Edits to a minibinder against a DUF1573 domain-containing protein

The target is a DUF1573 domain-containing protein from Thermoplasmata.

Target sequence: MKGRNGKVMVAIVLSALFASSMNITGTSASTMSHHNNDFELYIEGGIGLTIGAINYGNHTLQVNFTITVGIIRPPMSGEFYVPPGQGHELRIINPFSLPLPITVTLSAENESITRSGIVIFIFVIFFD

Starting binder sequence: DSMEMAMTLGGAANAGDKKKIRKAVRKQIKYYKKEKKKETDKEVKIMHQEGIDAFKRLLAAASQ

Predicted complex (target, then binder):
Amino acid sequence: MKGRNGKVMVAIVLSALFASSMNITGTSASTMSHHNNDFELYIEGGIGLTIGAINYGNHTLQVNFTITVGIIRPPMSGEFYVPPGQGHELRIINPFSLPLPITVTLSAENESITRSGIVIFIFVIFFD
Amino acid sequence: DSMEMAMTLGGAANAGDKKKIRKAVRKQIKYYKKEKKKETDKEVKIMHQEGIDAFKRLLAAASQ
């Protein structure tokens, strides 16, 4: 094995710092959230993609997501459920050999948030 | 490749240097434009163009 493990760890740390430094450029590089009285939805980049919700309400919350990487590739869609008073998140780490655009929509009830950005290897950088 | 590119962009971002970020992104755009011209598969060419367009948007964001 070539001594690449240390370089990979450094690259991961630097890419997380890269996502944070995009806030200096006026872009939200790590987390976007939507909050109301009953729940919060959030989308976070960095090392992989994190999507989640926090349910402050009295009913189980169904959260729907759509993740599109590139225009030609089929979208990945699904849902998860958050019991009352709980939070739940999914973290998705997929390496890509080409840099590709990514669009993520997260919705619950009548609310939704959408972020767009670029995926580079395992790193997700959102423009907004 | 993608990991090497991520390390280069991460290094520039860690230094907080917008000029280095813009320079690295422009270099990647030029590189992928060249690679797109070499491709014969229509879908792979479209994927290369998608990446080029995404880098252009990153460049615009880093230029604010």

All structures and effects on binding described here are computed predictions, plausible at best, and none has been measured.

Design 1. When it comes to N14Q, predicted binding to the target stays about where it was. The edit lengthens an amide side chain in binder helix 1 by one methylene group. The binder cannot be placed reliably on the target with either residue, so there are no contacts to compare. The starting design remains the running best.

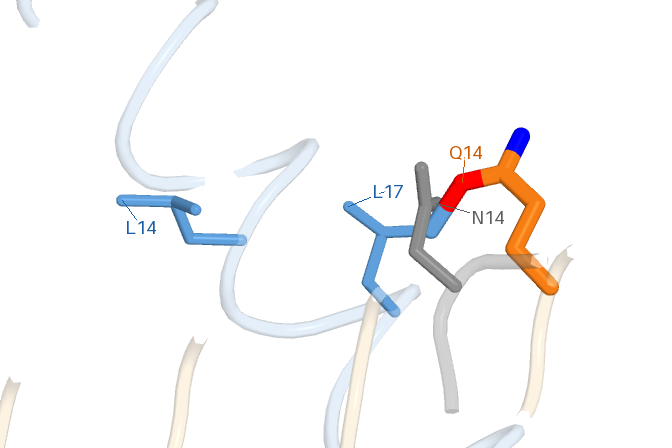
N14Q with target L14 and L17, showing the old side chain in gray, the new one in orange and target residues in blue. In every panel, a dashed line is a polar contact in that particular model; only those that persist from model to model count as bonds in the text.

Design 2. The predicted affinity for G51F is compromised. A large aromatic ring is added in binder helix 3, where glycine has no side chain. Neither version has a dependable binding position, so contacts cannot explain the decline. The edit is dropped.

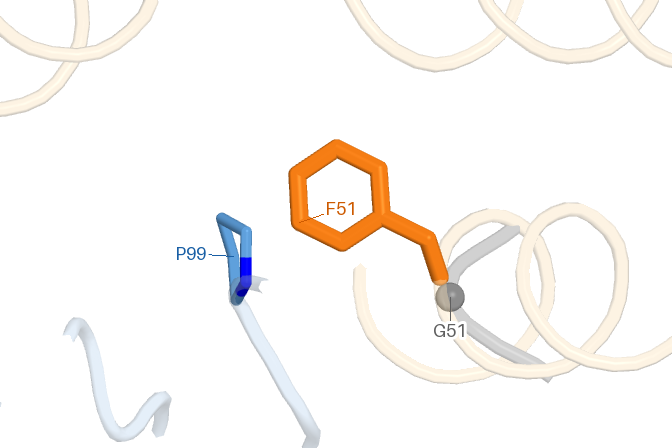
G51F with target P99, the old binder superimposed on the new pose.

Design 3. Carrying K18I/E43Y, the modelled complex appears less stable than the running best. The binder exchanges a positive charge in helix 2 for a branched hydrocarbon and a negative charge in helix 3 for a phenol ring. Its placement is uncertain before and after, and the loss cannot be assigned to either edit. Neither is kept.

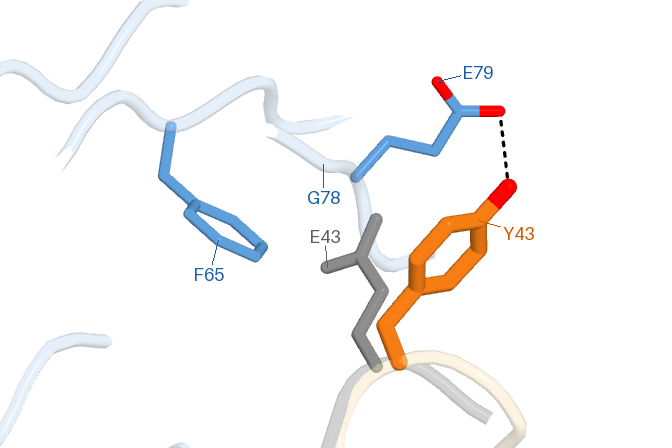
E43Y with target F65, G78 and E79, the old binder superimposed on the new pose.

Design 4. With M3W/K18Q on the binder, predicted binding is down against the running best. Helix 1 gains a bulky indole, and the lysine in helix 2 becomes a neutral amide. The binder still finds no well-defined site, which leaves the cause and the share of each edit unknown. The starting design is retained.

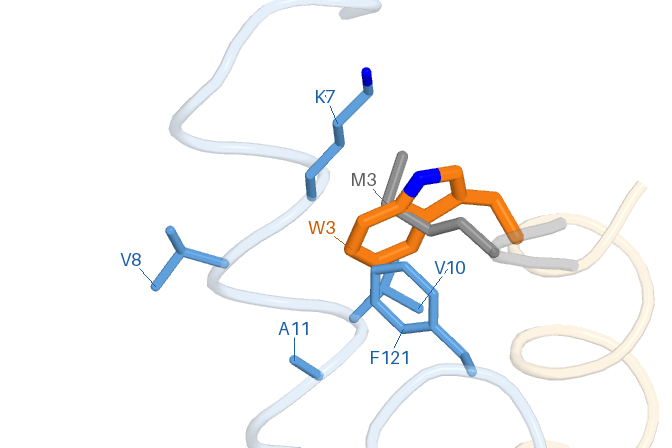
M3W with target K7, V8, V10, A11 and F121.

Design 5. In the case of M7F, predicted binding to the target gets better. With methionine at this helix 1 position the binder has no reliable placement, whereas the new phenylalanine rests against target L14. A flat, less flexible hydrophobic side chain may give the helix a firmer surface on which to dock. M7F is carried forward in the new running best.

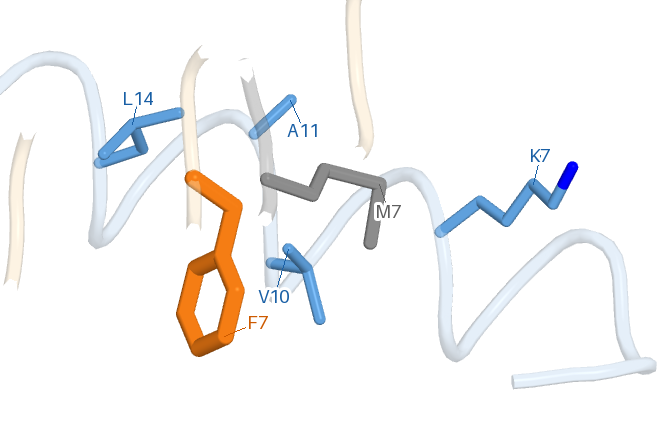
M7F with target K7, V10, A11 and L14.

Design 6. The expected affinity for T8K is reduced. Binder T8, in helix 1, makes no consistent contact with the target, yet with lysine there the placement of the binder becomes uncertain. A long, charged side chain next to binder F7 may be unwelcome near a hydrophobic contact, although no direct interaction shows this. Threonine is kept.

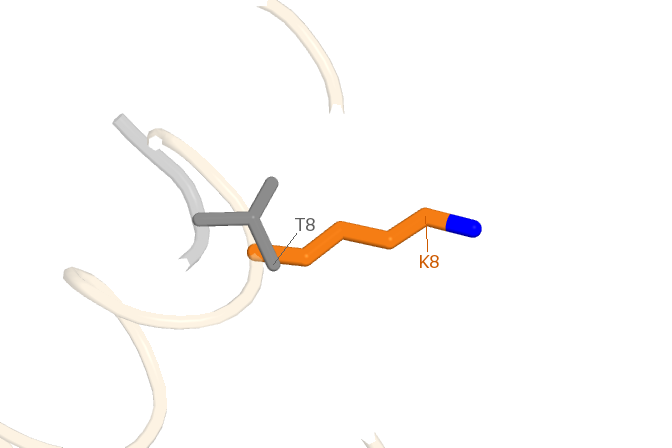
T8K, with no target residue near enough to be drawn.

Design 7. Carrying M47V, the predicted complex appears far less stable than the running best. Binder M47, in helix 3, lies against target L98 and L100, and with valine the binder no longer docks in a well-defined way. Valine is probably too short to reach these two leucines, and its β-branching is also less suited to a helix. Methionine stays.

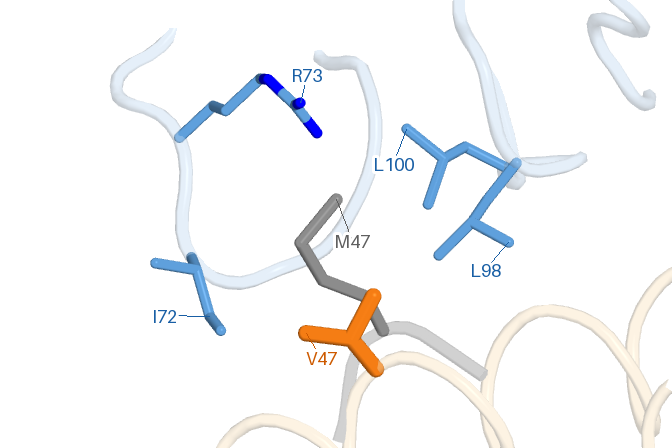
M47V with target I72, R73, L98 and L100.

Design 8. With K36H on the binder, predicted binding is sharply up against the running best. Neither lysine nor histidine at this helix 2 position keeps in contact with the target. The new contacts arise elsewhere, where binder A6 meets target I120 and binder I46 meets target I71. The effect therefore seems indirect, perhaps through the way the helices sit together, and the contacts do not reveal its mechanism. K36H joins M7F in the running best.

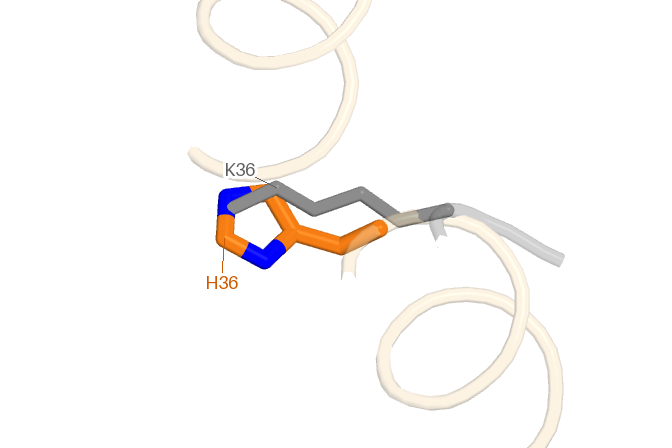
K36H, with no target residue near enough to be drawn.

Design 9. As for T8K, now on the M7F/K36H background, predicted binding gets worse. Binder position 8 has no lasting contact with the target in either form, but the binder shifts and its F7 loses contact with target F121. As in design 6, lysine here appears to disturb docking without itself engaging the target. The edit is discarded.

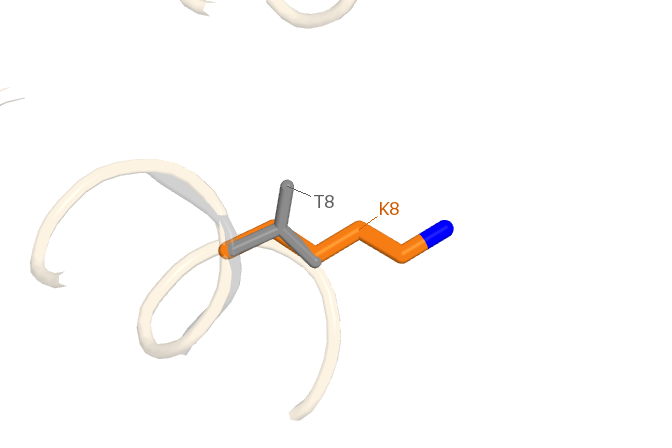
T8K, the old binder superimposed on the new pose, with no target residue near enough to be drawn.

Design 10. The computed affinity for Q28L is essentially unaltered. Glutamine at this helix 2 position has no regular partner on the target, while leucine reaches the hydrophobic side chain of target I120. Binder L9 and L58 also gain contact with target I125, but binder A6 parts from target F123 and binder I46 from target I71. These gains and losses plausibly cancel, and the running best is unchanged.

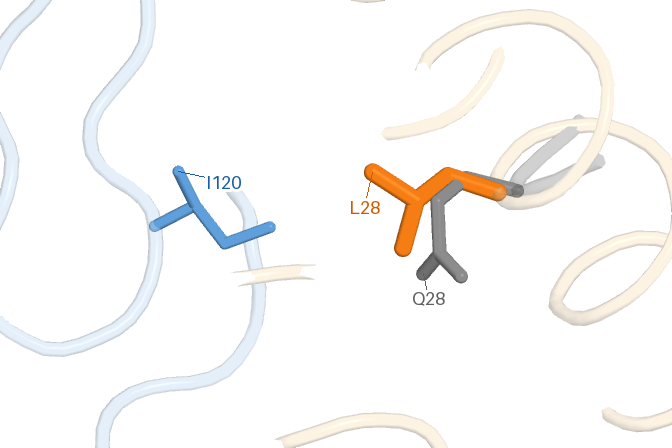
Q28L with target I120, the old binder superimposed on the new pose.

Design 11. Carrying K18W, the modelled complex appears much less stable than the running best. Binder K18, in helix 2, lies against target T25, whereas tryptophan meets target I24 and the binder moves. Binder S2 gains a hydrogen bond to the backbone of target S97, but binder F7 separates from target F121. The bulky ring may draw the binder into a position whose new interactions do not repay the lost aromatic contact. Lysine is retained.

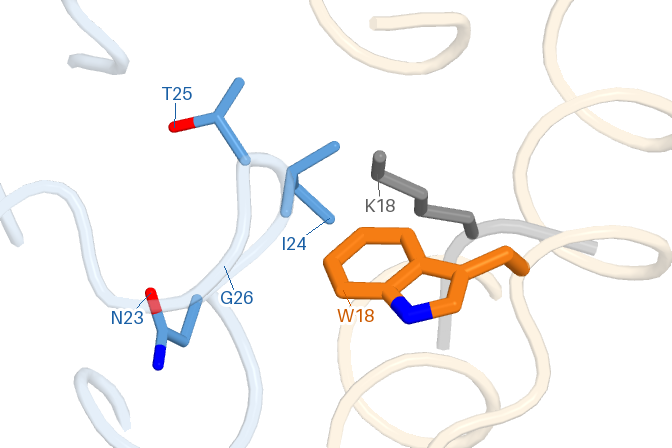
K18W with target N23, I24, T25 and G26, the old binder superimposed on the new pose.

Design 12. With E50Y/R57K on the binder, predicted binding is steeply down against the running best. Both positions lie in helix 3. Before the edits, binder E50 fits against target G70, I71 and P101 and hydrogen-bonds to the backbone of I71, while binder R57 lies against target F127. Afterwards the binder has no dependable placement. Tyrosine probably cannot reproduce the carboxylate's hydrogen bond, and lysine may cover an aromatic ring less well than arginine, but the two effects are not separated. Both edits are dropped.

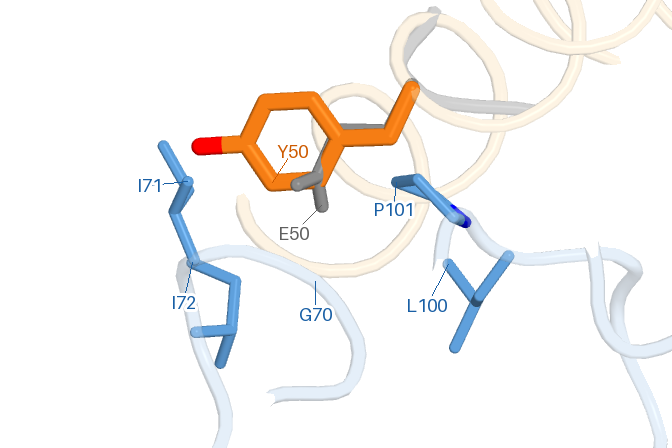
E50Y with target G70, I71, I72, L100 and P101, the variant superimposed on the earlier design's pose.

Design 13. When it comes to F7V, binding to the target is predicted to get worse. In the running best, binder F7 sits against target F121 and F123. Valine contacts target L14 instead, and the neighbouring binder A6 loses target I120. Hydrophobic character alone thus seems insufficient at this helix 1 position, where the size and flat face of a ring may be needed to engage the target's phenylalanines. F7 stays.

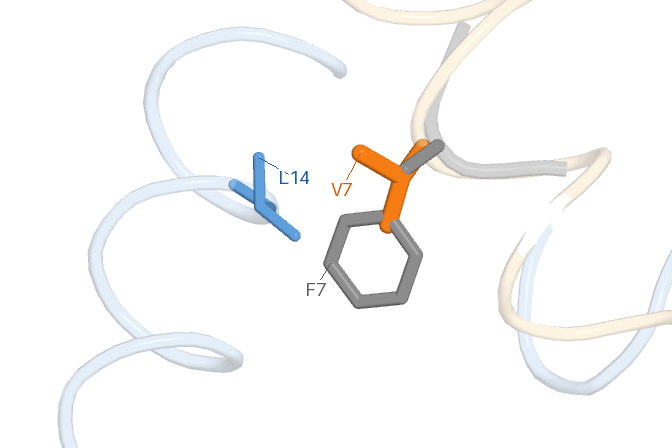
F7V with target L14, the old binder superimposed on the new pose.

Design 14. The predicted affinity for Q28L/A62N is improved. Binder L28 again reaches target I120, where glutamine has no steady partner, while position 62 in helix 3 makes no persistent contact as alanine or asparagine. The binder shifts, its L9 and L58 gain target I125, its E50 gains target L100, and its A6 loses target F123. Unlike in design 10, binder I46 keeps target I71. Since Q28L alone is about neutral on the same background, A62N appears to tip the balance indirectly, though whether it helps without Q28L is unknown. Both edits enter the running best.

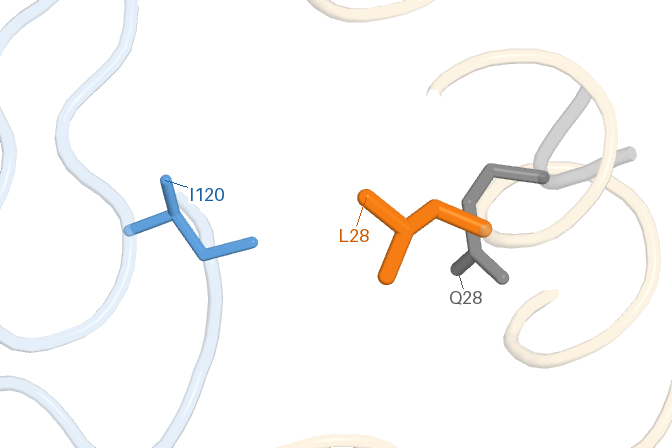
Q28L with target I120.

Design 15. Carrying E39A/G51T, the computed complex appears far less stable than the running best. Binder E39, in a loop, only grazes target K7, and alanine gives up that contact. Binder G51, in helix 3, lies just within reach of target P99, P101 and I118, whereas threonine presses on P99 and hydrogen-bonds to its backbone. Meanwhile, binder E50 loses target L100 and binder A61 loses target F127. Added bulk at position 51 may prop the helix away from the target, which would also fit G51F, but a contribution from E39A cannot be excluded. Neither edit is kept.

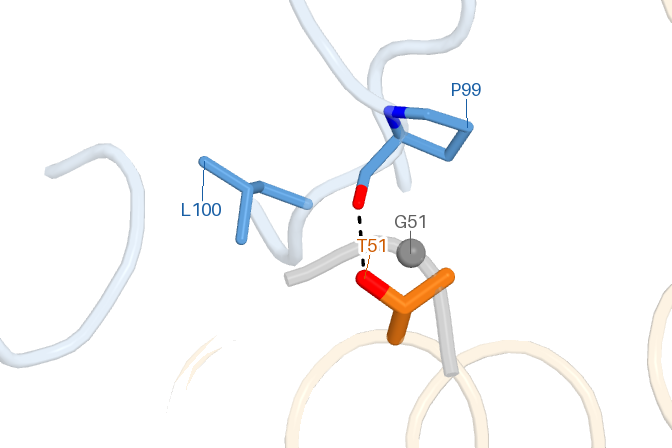
G51T with target P99 and L100.

Design 16. With F55Y on the binder, predicted binding falls far below that of the running best. Both rings at this helix 3 position contact target P99, I118 and I120, so the contacts alone do not explain the loss. A likely reason is that the added hydroxyl is buried among nonpolar side chains, giving up water without gaining a hydrogen-bond partner. Phenylalanine is retained.

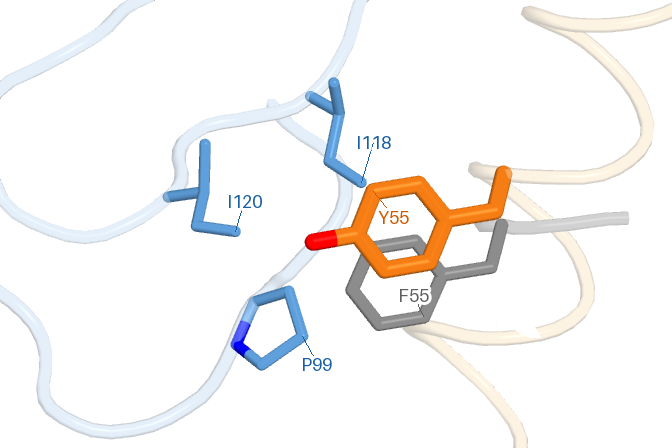
F55Y with target P99, I118 and I120.

The best design overall is design 14, which carries M7F/Q28L/K36H/A62N. It is predicted to bind far better than the starting design, and its interface is modelled with confidence.

Final binder sequence: DSMEMAFTLGGAANAGDKKKIRKAVRKLIKYYKKEHKKETDKEVKIMHQEGIDAFKRLLAANSQ

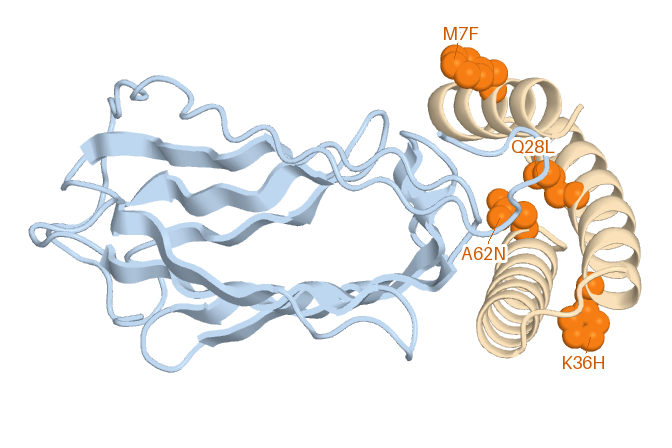
The whole final complex, with the target in pale blue, the binder in pale orange and the side chains of M7F/Q28L/K36H/A62N as orange spheres.

The predictions favor a binder that covers the target's hydrophobic strands and adjoining loops with a largely nonpolar face. Binder helix 3 carries much of the interface. Its M47 lies on target L98 and L100, where a long, flexible side chain is preferred to valine, and its F55 lies on target P99, I118 and I120, where the preferred ring has no hydroxyl. Binder E50 supplies a hydrogen bond to the backbone of target I71 and binder R57 covers target F127, and the predictions favor keeping this pair, which is edited only jointly. Binder I46, A54, L58 and A61 extend the nonpolar surface from target I71 and I72 to I125 and F127, although alternatives there are untested.

On binder helix 1, the predictions favor an aromatic residue at position 7 against target F121 and F123, flanked by the nonpolar binder residues M3, A6, L9 and A13. Binder L28 adds a contact with target I120 but brings a predicted gain only alongside binder N62, which, like binder H36, seems to act from outside the interface. Glycine appears the safest choice at binder position 51. The predictions argue against shortening binder residues 7 or 47 to valine, adding a hydroxyl at 55, and placing lysine at 8 or tryptophan at 18.